Engineer: How does a nanobody hold a mostly helical surface where greasy methionine, isoleucine and aromatic side chains lie beside acidic ones? That is the problem posed by this site on a carrier domain-containing protein from unclassified Roseivirga.

The target is: MTIEEIVSEVFNVSKEEVTEEKKFFDFAAWDSMSHMMLITTVEDSFQIQFEGEEIITMETIGQLKTLVSEKSTK

The starting nanobody is: QVQLVESGGGLVQAGGSLRLSCAASGNILGVYINGWYRQTPGSQRELVATILSAPGSDAGNTNYVDSVKGRFTISGDNAKNTVYLQMSSLKPEDTAVYYCNLFIRDRGLRKLPDYWGQGTQVTVSS

In silico complex, binder last:
Amino acid sequence: MTIEEIVSEVFNVSKEEVTEEKKFFDFAAWDSMSHMMLITTVEDSFQIQFEGEEIITMETIGQLKTLVSEKSTK
Amino acid sequence: QVQLVESGGGLVQAGGSLRLSCAASGNILGVYINGWYRQTPGSQRELVATILSAPGSDAGNTNYVDSVKGRFTISGDNAKNTVYLQMSSLKPEDTAVYYCNLFIRDRGLRKLPDYWGQGTQVTVSS
Repeated sequence: MTIEEIVSEVFNVSKEEVTEEKKFFDFAAWDSMSHMMLITTVEDSFQIQFEGEEIITMETIGQLKTLVSEKSTK
Repeated sequence: QVQLVESGGGLVQAGGSLRLSCAASGNILGVYINGWYRQTPGSQRELVATILSAPGSDAGNTNYVDSVKGRFTISGDNAKNTVYLQMSSLKPEDTAVYYCNLFIRDRGLRKLPDYWGQGTQVTVSS
């Protein structure tokens, strides 16, 4: 799944609303549970692990995509 | 197990301030989100503010719903396992029961472990 597909599913929004500058908190469906679901789903889908510092500082879709790209590149 | 105890609620005049506390008992390991939610009778629980934290790190991302931005501040004291909600410039529409929530990332259980306090009443008189 793409990051846009995961975000669209977790926050129940269209993929057009999933832009790189969008903050997670600005999604109407965002709460503590949906945030942790997003993190876990991305880790499982891309077979990566985020560090605690990365999770607590991540704010936007663009930052998420950058971290995923960095951790997936060999 | 984690248990949460809220305190600091009460009656305050409009324009006043209150500081809510949420003390967690037990060991918290891993990344977690502390949140404050509020609820009025007949409505669903509404998110107010969140703070993301990890053991050994300064508190990270804080977020606020638009209705409280600039008036409320969420903060943490990791040494005391306590999260605070400083509420200033209170309005009658802030009247609600305030609940503390702790949501812990737990990869091993796949269950979404979350904990809720019993709630503390905040009443803002006009």

Analyst: All structures and binding changes here are a computational model's predictions, not observations. Numbering is sequential along each chain, and residues are the binder's unless I assign them to the target.

Engineer: Consider R105T+L112R, both in CDR3. Does that raise, lower or preserve binding?

Analyst: It lowers predicted binding, so the starting design remains the current lead. Arg105 lies against target Met36 and Ile55 and forms a salt bridge with target Glu43, while Leu112 grazes target Met37. The variant has no reliable pose. Losing the charge pair may matter, but the mutations aren't separated.

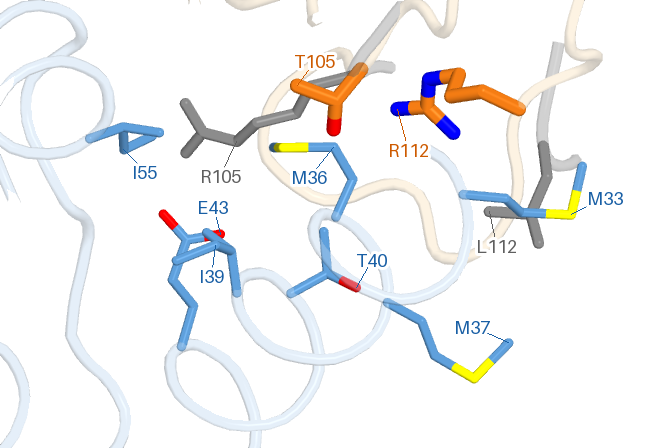
R105T+L112R near target Met36, Met37, Glu43 and Ile55, with old side chains gray, new ones orange and target residues blue. Here and below, any dashes link polar atoms that lie close in one sampled model; some don't hold up in repeat predictions, and the text doesn't count them.

Engineer: Imagine the current lead with only L52H+S57N, in CDR2. How would its affinity compare?

Analyst: Predicted affinity is lower. Leu52 rests on target Ile56, and Ser57 brushes target Glu53 and Ile56. Polar histidine may suit that greasy neighbor poorly, though the variant can't be placed with confidence.

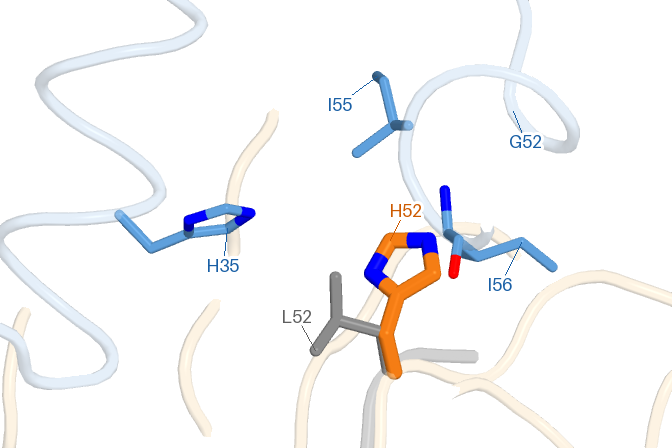
L52H near target Ile55 and Ile56, with the variant laid onto the earlier pose.

Engineer: Would L52I+P113S hurt binding?

Analyst: No, it's predicted to help, and it becomes the current lead. Ile52 meets target Ile56 as leucine does, and CDR3 position 113 has no lasting contact either way. A few contacts elsewhere disappear, including framework Asn61's backbone hydrogen bond to target Ile56, so the contacts don't explain the gain.

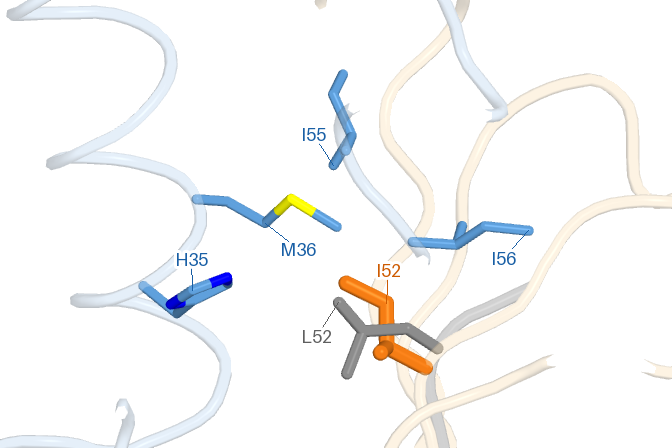
L52I beside target His35, Met36, Ile55 and Ile56.

Engineer: Take Y32R+I33F, in CDR1. Does binding rise, fall or hold?

Analyst: It's predicted to fall. Arg32 gives up tyrosine's faint touch on target Met36. Ile33 nestles against target Ser32, His35 and Met36, whereas Phe33 trades target Ser32 for Ile55. The ring may fit less well, but either mutation could be responsible.

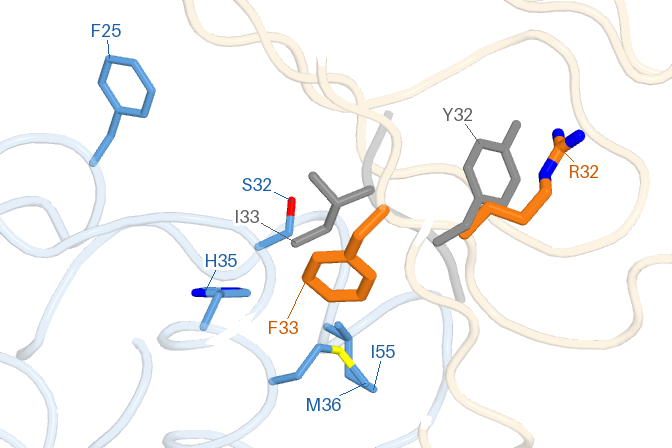
Y32R+I33F near target Ser32, His35, Met36 and Ile55.

Engineer: How would a version differing only by N101T, in CDR3, compare?

Analyst: Its predicted affinity is far lower. Asn101 only skims target Ser32, yet the threonine variant has no dependable pose. So light a contact doesn't explain the loss; perhaps asparagine supports the loop's shape.

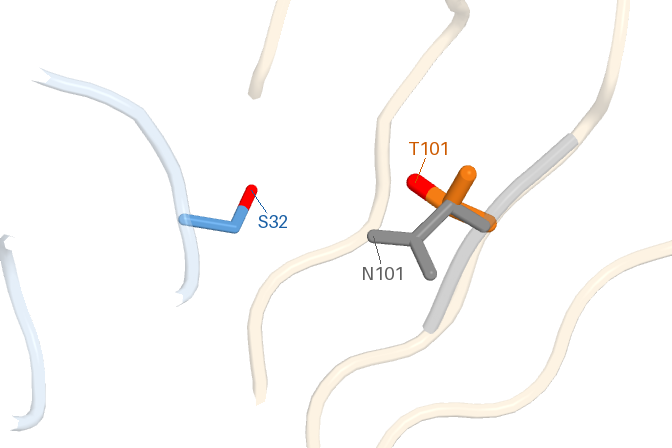
N101T near target Ser32, with the variant laid onto the earlier pose.

Engineer: Would S57G+R110L weaken the binder's hold?

Analyst: Yes, it's predicted to. Gly57 loses a slight contact with target Ile56. In CDR3, Arg110 forms salt bridges with target Glu43 and Asp44, while Leu110 makes no stable contact. Losing those charge pairs is the likelier cause, even though Leu112 picks up target Met37.

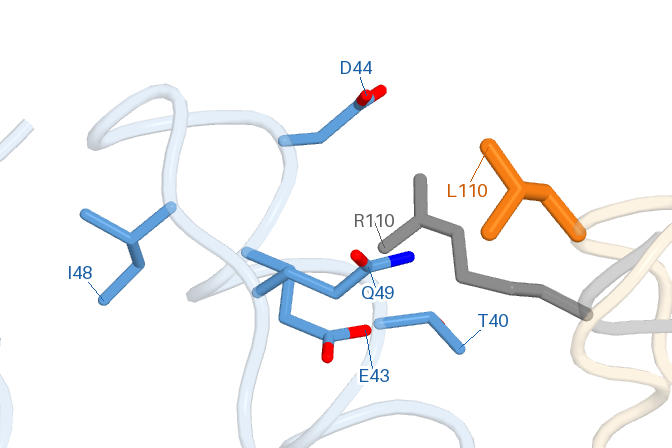
R110L near target Thr40, Glu43 and Asp44.

Engineer: Consider V31H+L112R. Does it raise, lower or preserve binding?

Analyst: It lowers predicted binding sharply. Val31, in CDR1, sits among target Met36, Gly52, Ile55 and Ile56, and Leu112 leans on target Met36. No trustworthy pose emerges. Both mutations put larger, polar groups at nonpolar contacts, a plausible mismatch.

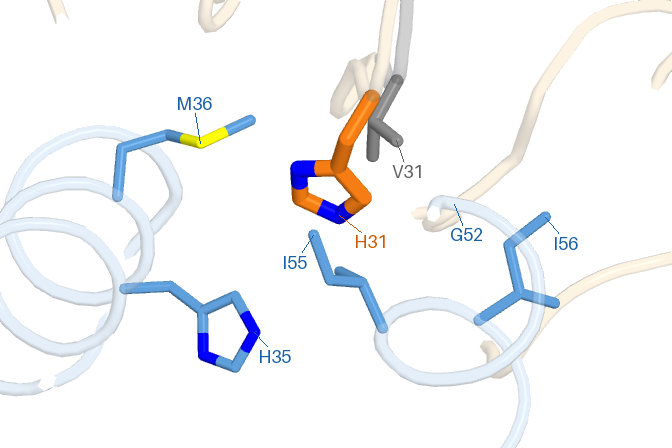
V31H among target Met36, Gly52, Ile55 and Ile56.

Engineer: Imagine L29D alone, in CDR1. How does affinity compare?

Analyst: It's modelled as higher, and Asp29 joins the current lead. Neither side chain steadily touches the target, although Arg105 gains a hydrogen bond to target Thr40. The benefit is presumably indirect.

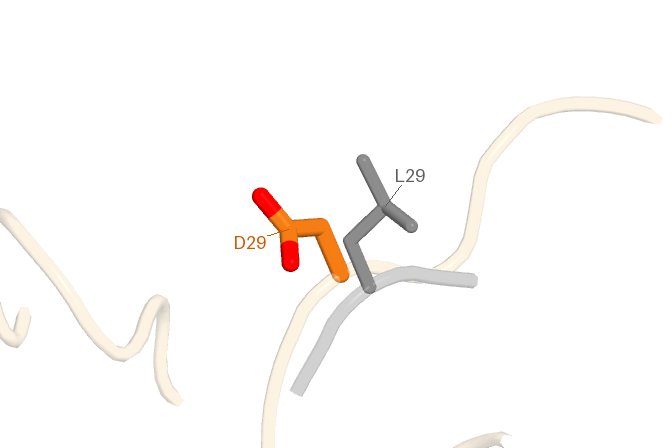
L29D, with no target residue close enough to draw.

Engineer: Would I33V hurt?

Analyst: Yes, it's predicted to hurt badly. Valine keeps target Ser32 and Met36 but no longer reaches target His35. Elsewhere, framework Tyr37 and Asn101 gain contacts, while Val31 loses target Met36, Arg105 its bond to target Thr40, and Arg110 its bridge to target Glu43. Isoleucine's extra carbon seems to help seat the wider interface.

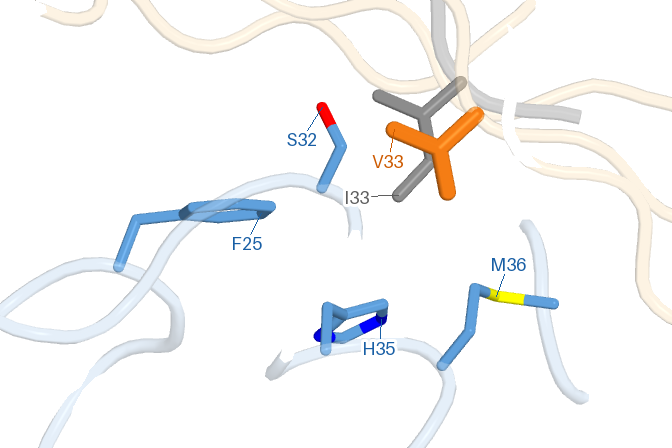
I33V beside target Ser32, His35 and Met36.

Engineer: What does I33T+R107N do to binding?

Analyst: It lowers it greatly in the prediction. Thr33 hydrogen-bonds to the backbone of target Ser32 but, like valine, misses target His35, and the same Arg105 and Arg110 links vanish. CDR3 position 107 goes from no stable contact to brushing target Gln49. The resemblance to I33V points toward position 33.

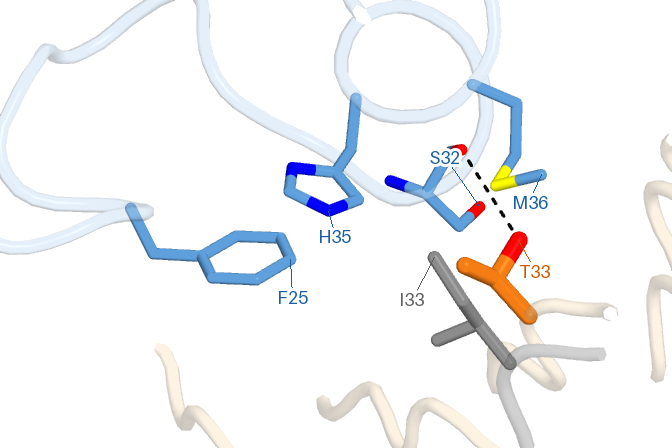
I33T beside target Ser32, His35 and Met36.

Engineer: Picture the current lead with I33S+R105W. Where does its affinity stand?

Analyst: Far lower, as computed. Ser33 hydrogen-bonds to target Ser32 but abandons target His35 and Met36. Trp105 rests on target Thr40 without arginine's hydrogen bond or salt bridge. Arg107 now pairs with target Glu43, and Arg110 lets go of it. Both mutations plausibly cost something.

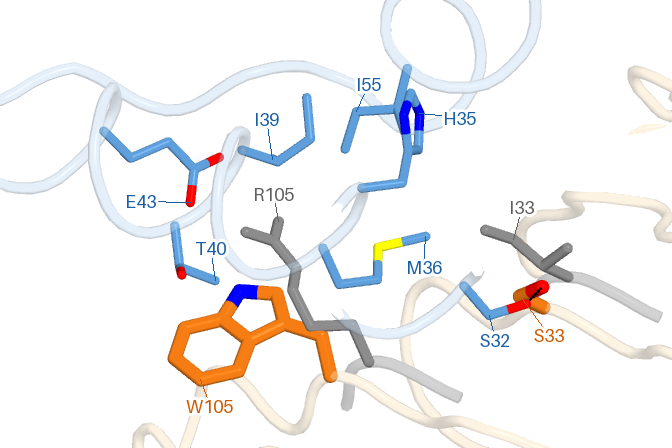
I33S+R105W near target Ser32, His35, Met36, Thr40 and Glu43.

Engineer: Would A54L+I104L hurt how the binder sticks?

Analyst: No, it's expected to help, and both are carried forward. In CDR2, Ala54 hardly reaches target Ile56, whereas Leu54 covers target Gly52, Glu53 and Ile56. Asn61 also regains its backbone bond to target Ile56. CDR3 position 104 stays off the target, so fuller packing at 54 is an appealing explanation, though this trial doesn't isolate it.

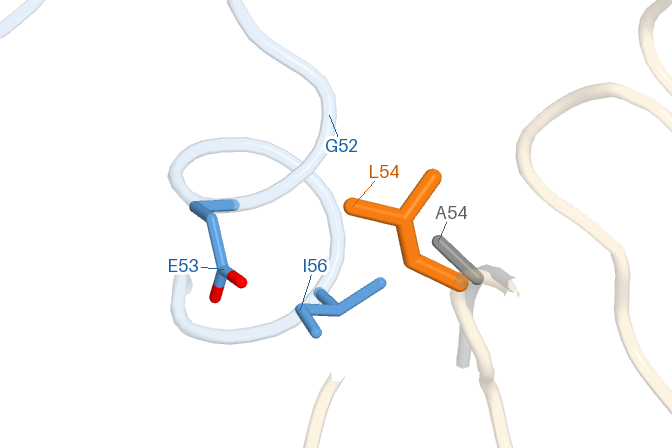
A54L beside target Gly52, Glu53 and Ile56.

Engineer: Consider L54Y+F103R. Does binding rise, fall or hold?

Analyst: Predicted binding falls steeply, and the variant's placement is uncertain. Phe103, in CDR3, lies against target Ser32, Met33 and Met36, where a charge would probably be unwelcome. Tyrosine might also crowd the patch that Leu54 covers.

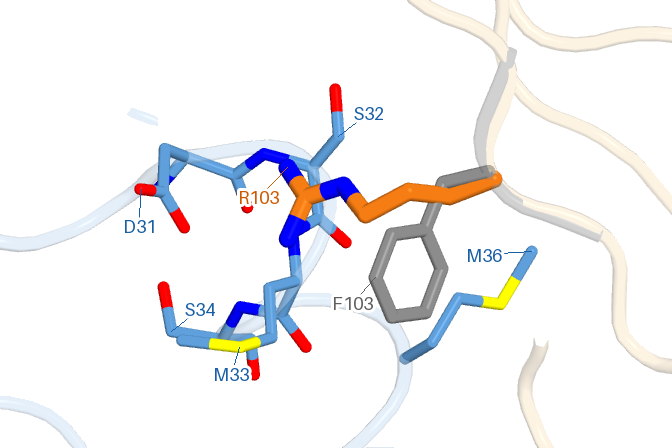
F103R near target Ser32, Met33 and Met36, with the variant laid onto the earlier pose.

Engineer: Imagine I52T+L112Y as the only difference. How would affinity compare?

Analyst: It's predicted to be lower. Thr52 still touches target Ile56, and Tyr112 keeps target Met36 while hydrogen-bonding to its backbone and to target Thr40. But Ser57 loses a hydrogen bond to target Glu53, and Asn61 its backbone bond to target Ile56. Those losses may outweigh the new bonds.

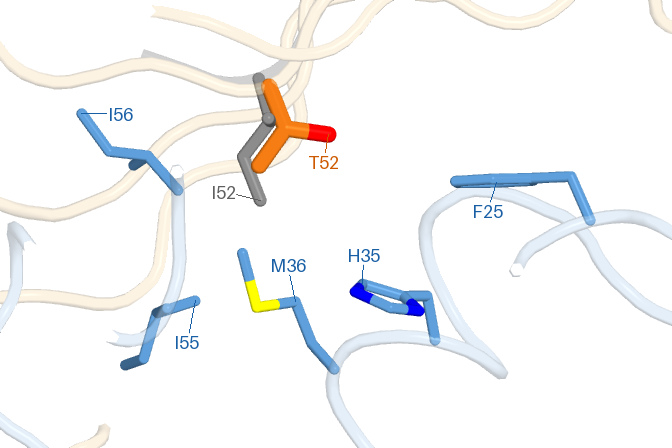
I52T near target Phe25, His35, Ile55 and Ile56.

Engineer: Would D106E+G108V, in CDR3, hurt?

Analyst: No, it's predicted to help a great deal, and it becomes the current lead. Neither position holds the target before or after. Elsewhere, Val31 gains target Ile56, Thr50 target Trp30, and Arg110 target Thr40, while Tyr37 loses a hydrogen bond to target Ser32. The pair may reshape or stiffen the loop, but that is inference.

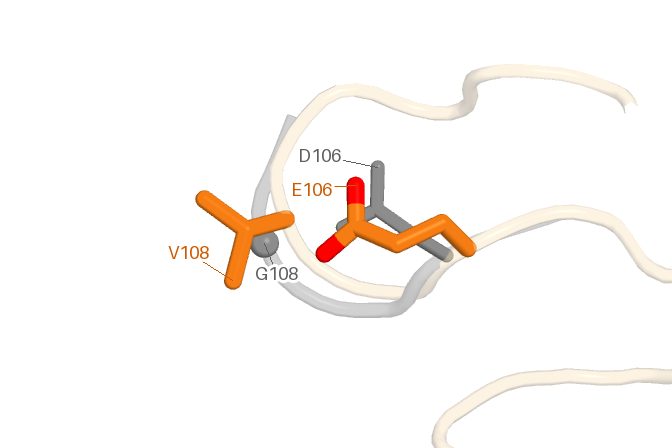
D106E+G108V, with no target residue close enough to draw.

Engineer: Take R105K. Does it raise, lower or preserve binding?

Analyst: It lowers predicted binding markedly. Lysine keeps the bridge to target Glu43 and lies along target Met36, Ile39 and Thr40, but loses the hydrogen bond to that threonine. Asn61's backbone bond to target Ile56 and Arg110's contact with target Thr40 go too. Charge alone seems insufficient; arginine's broad guanidinium can serve both acid and hydroxyl.

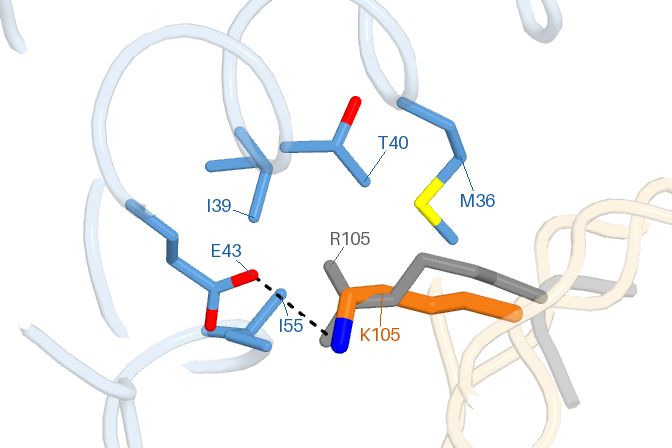
R105K beside target Met36, Ile39, Thr40 and Glu43.

Engineer: How would a version with L54I+F103I compare?

Analyst: Its modelled affinity is lower. Both isoleucines touch the same target residues as their predecessors. Tyr37 and Leu112 gain contacts, but Val31 loses its packing and Asn61 its backbone pairing with target Ile56, and Ser57 its bond to target Glu53. The altered shapes may shift how the binder sits.

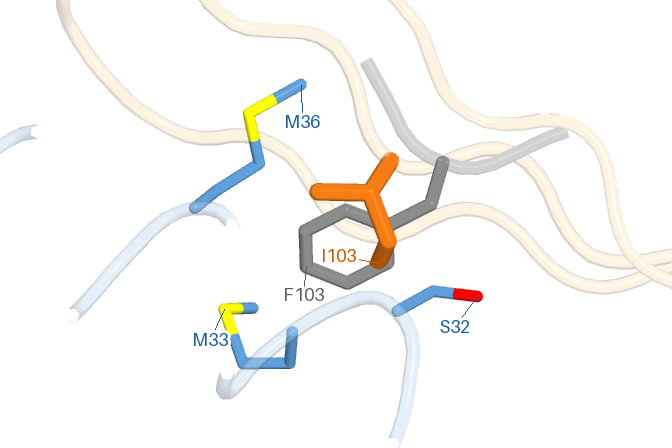
F103I beside target Ser32, Met33 and Met36.

Engineer: Would I52V+L54E hurt?

Analyst: No, the prediction shows no real effect, and the current lead stays. Val52 still meets target Ile56. Glu54 lies against target Gly52 and Ile56 and hydrogen-bonds to the backbone of target Glu53, while Ser57 loses its bond to that residue. Glutamate's carbon stem may stand in for leucine.

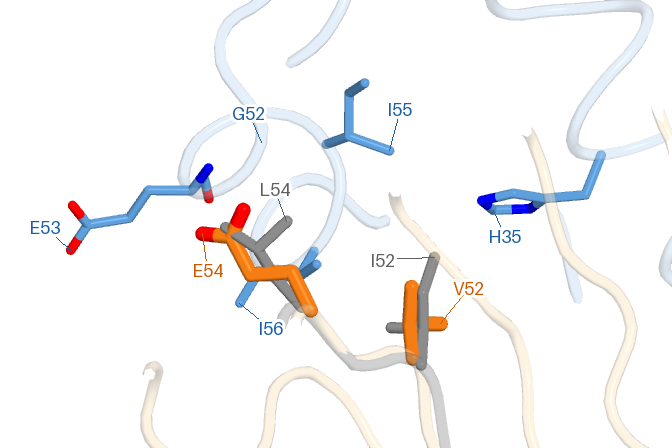
I52V+L54E near target Gly52, Glu53 and Ile56.

Engineer: Consider R110I. What happens to binding?

Analyst: It's predicted to drop heavily. Arg110 rests on target Thr40 and pairs with target Glu43 and Asp44; isoleucine keeps none of this. With leucine also disengaging here, the acidic patch appears to need a long, positive side chain.

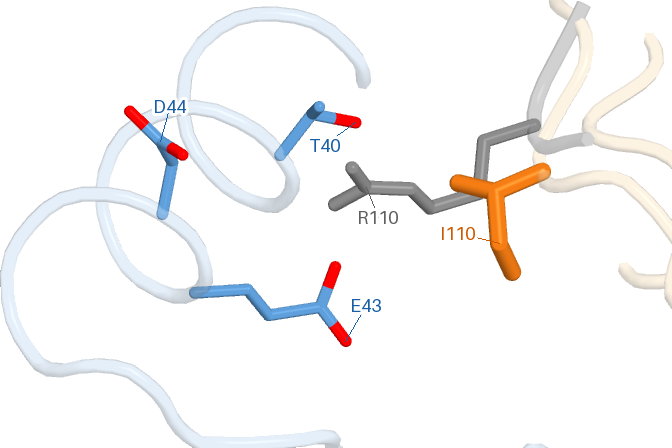
R110I near target Thr40, Glu43 and Asp44.

Engineer: Which design comes out best overall?

Analyst: The one carrying L29D+L52I+A54L+I104L+D106E+G108V+P113S. It is predicted to bind far better than the start, with a confidently modelled interface.

Its sequence is: QVQLVESGGGLVQAGGSLRLSCAASGNIDGVYINGWYRQTPGSQRELVATIISLPGSDAGNTNYVDSVKGRFTISGDNAKNTVYLQMSSLKPEDTAVYYCNLFLRERVLRKLSDYWGQGTQVTVSS

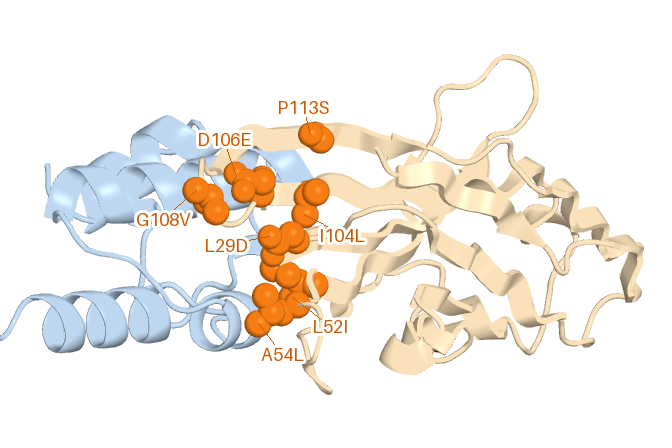
The final complex, with the target pale blue, the binder pale orange and side chains that differ from the start as orange spheres.

Engineer: So what does this target want from a binder?

Analyst: The predictions favor well-fitted nonpolar side chains around target Met36: Val31, Ile33, Phe103 and Leu112. The evidence is clearest for Ile33, which also reaches target His35. They favor arginines at 105 and 110 facing target Thr40, Glu43 and Asp44, and keeping Asn101.

Near target Ile56, they favor an aliphatic residue at 52 and enough length at 54, where glutamate is tolerated alongside Val52. Ser57 and Asn61 add hydrogen bonds there, while Leu47, Thr50 and Asn63 cover target Phe25 and Trp30. Loop positions off the interface are worth varying too, as L29D and D106E+G108V suggest.

They disfavor shrinking Ile33, replacing either arginine, even with lysine at 105, and, on the weaker evidence of paired mutations, putting charged or bulky polar groups against the target's methionines.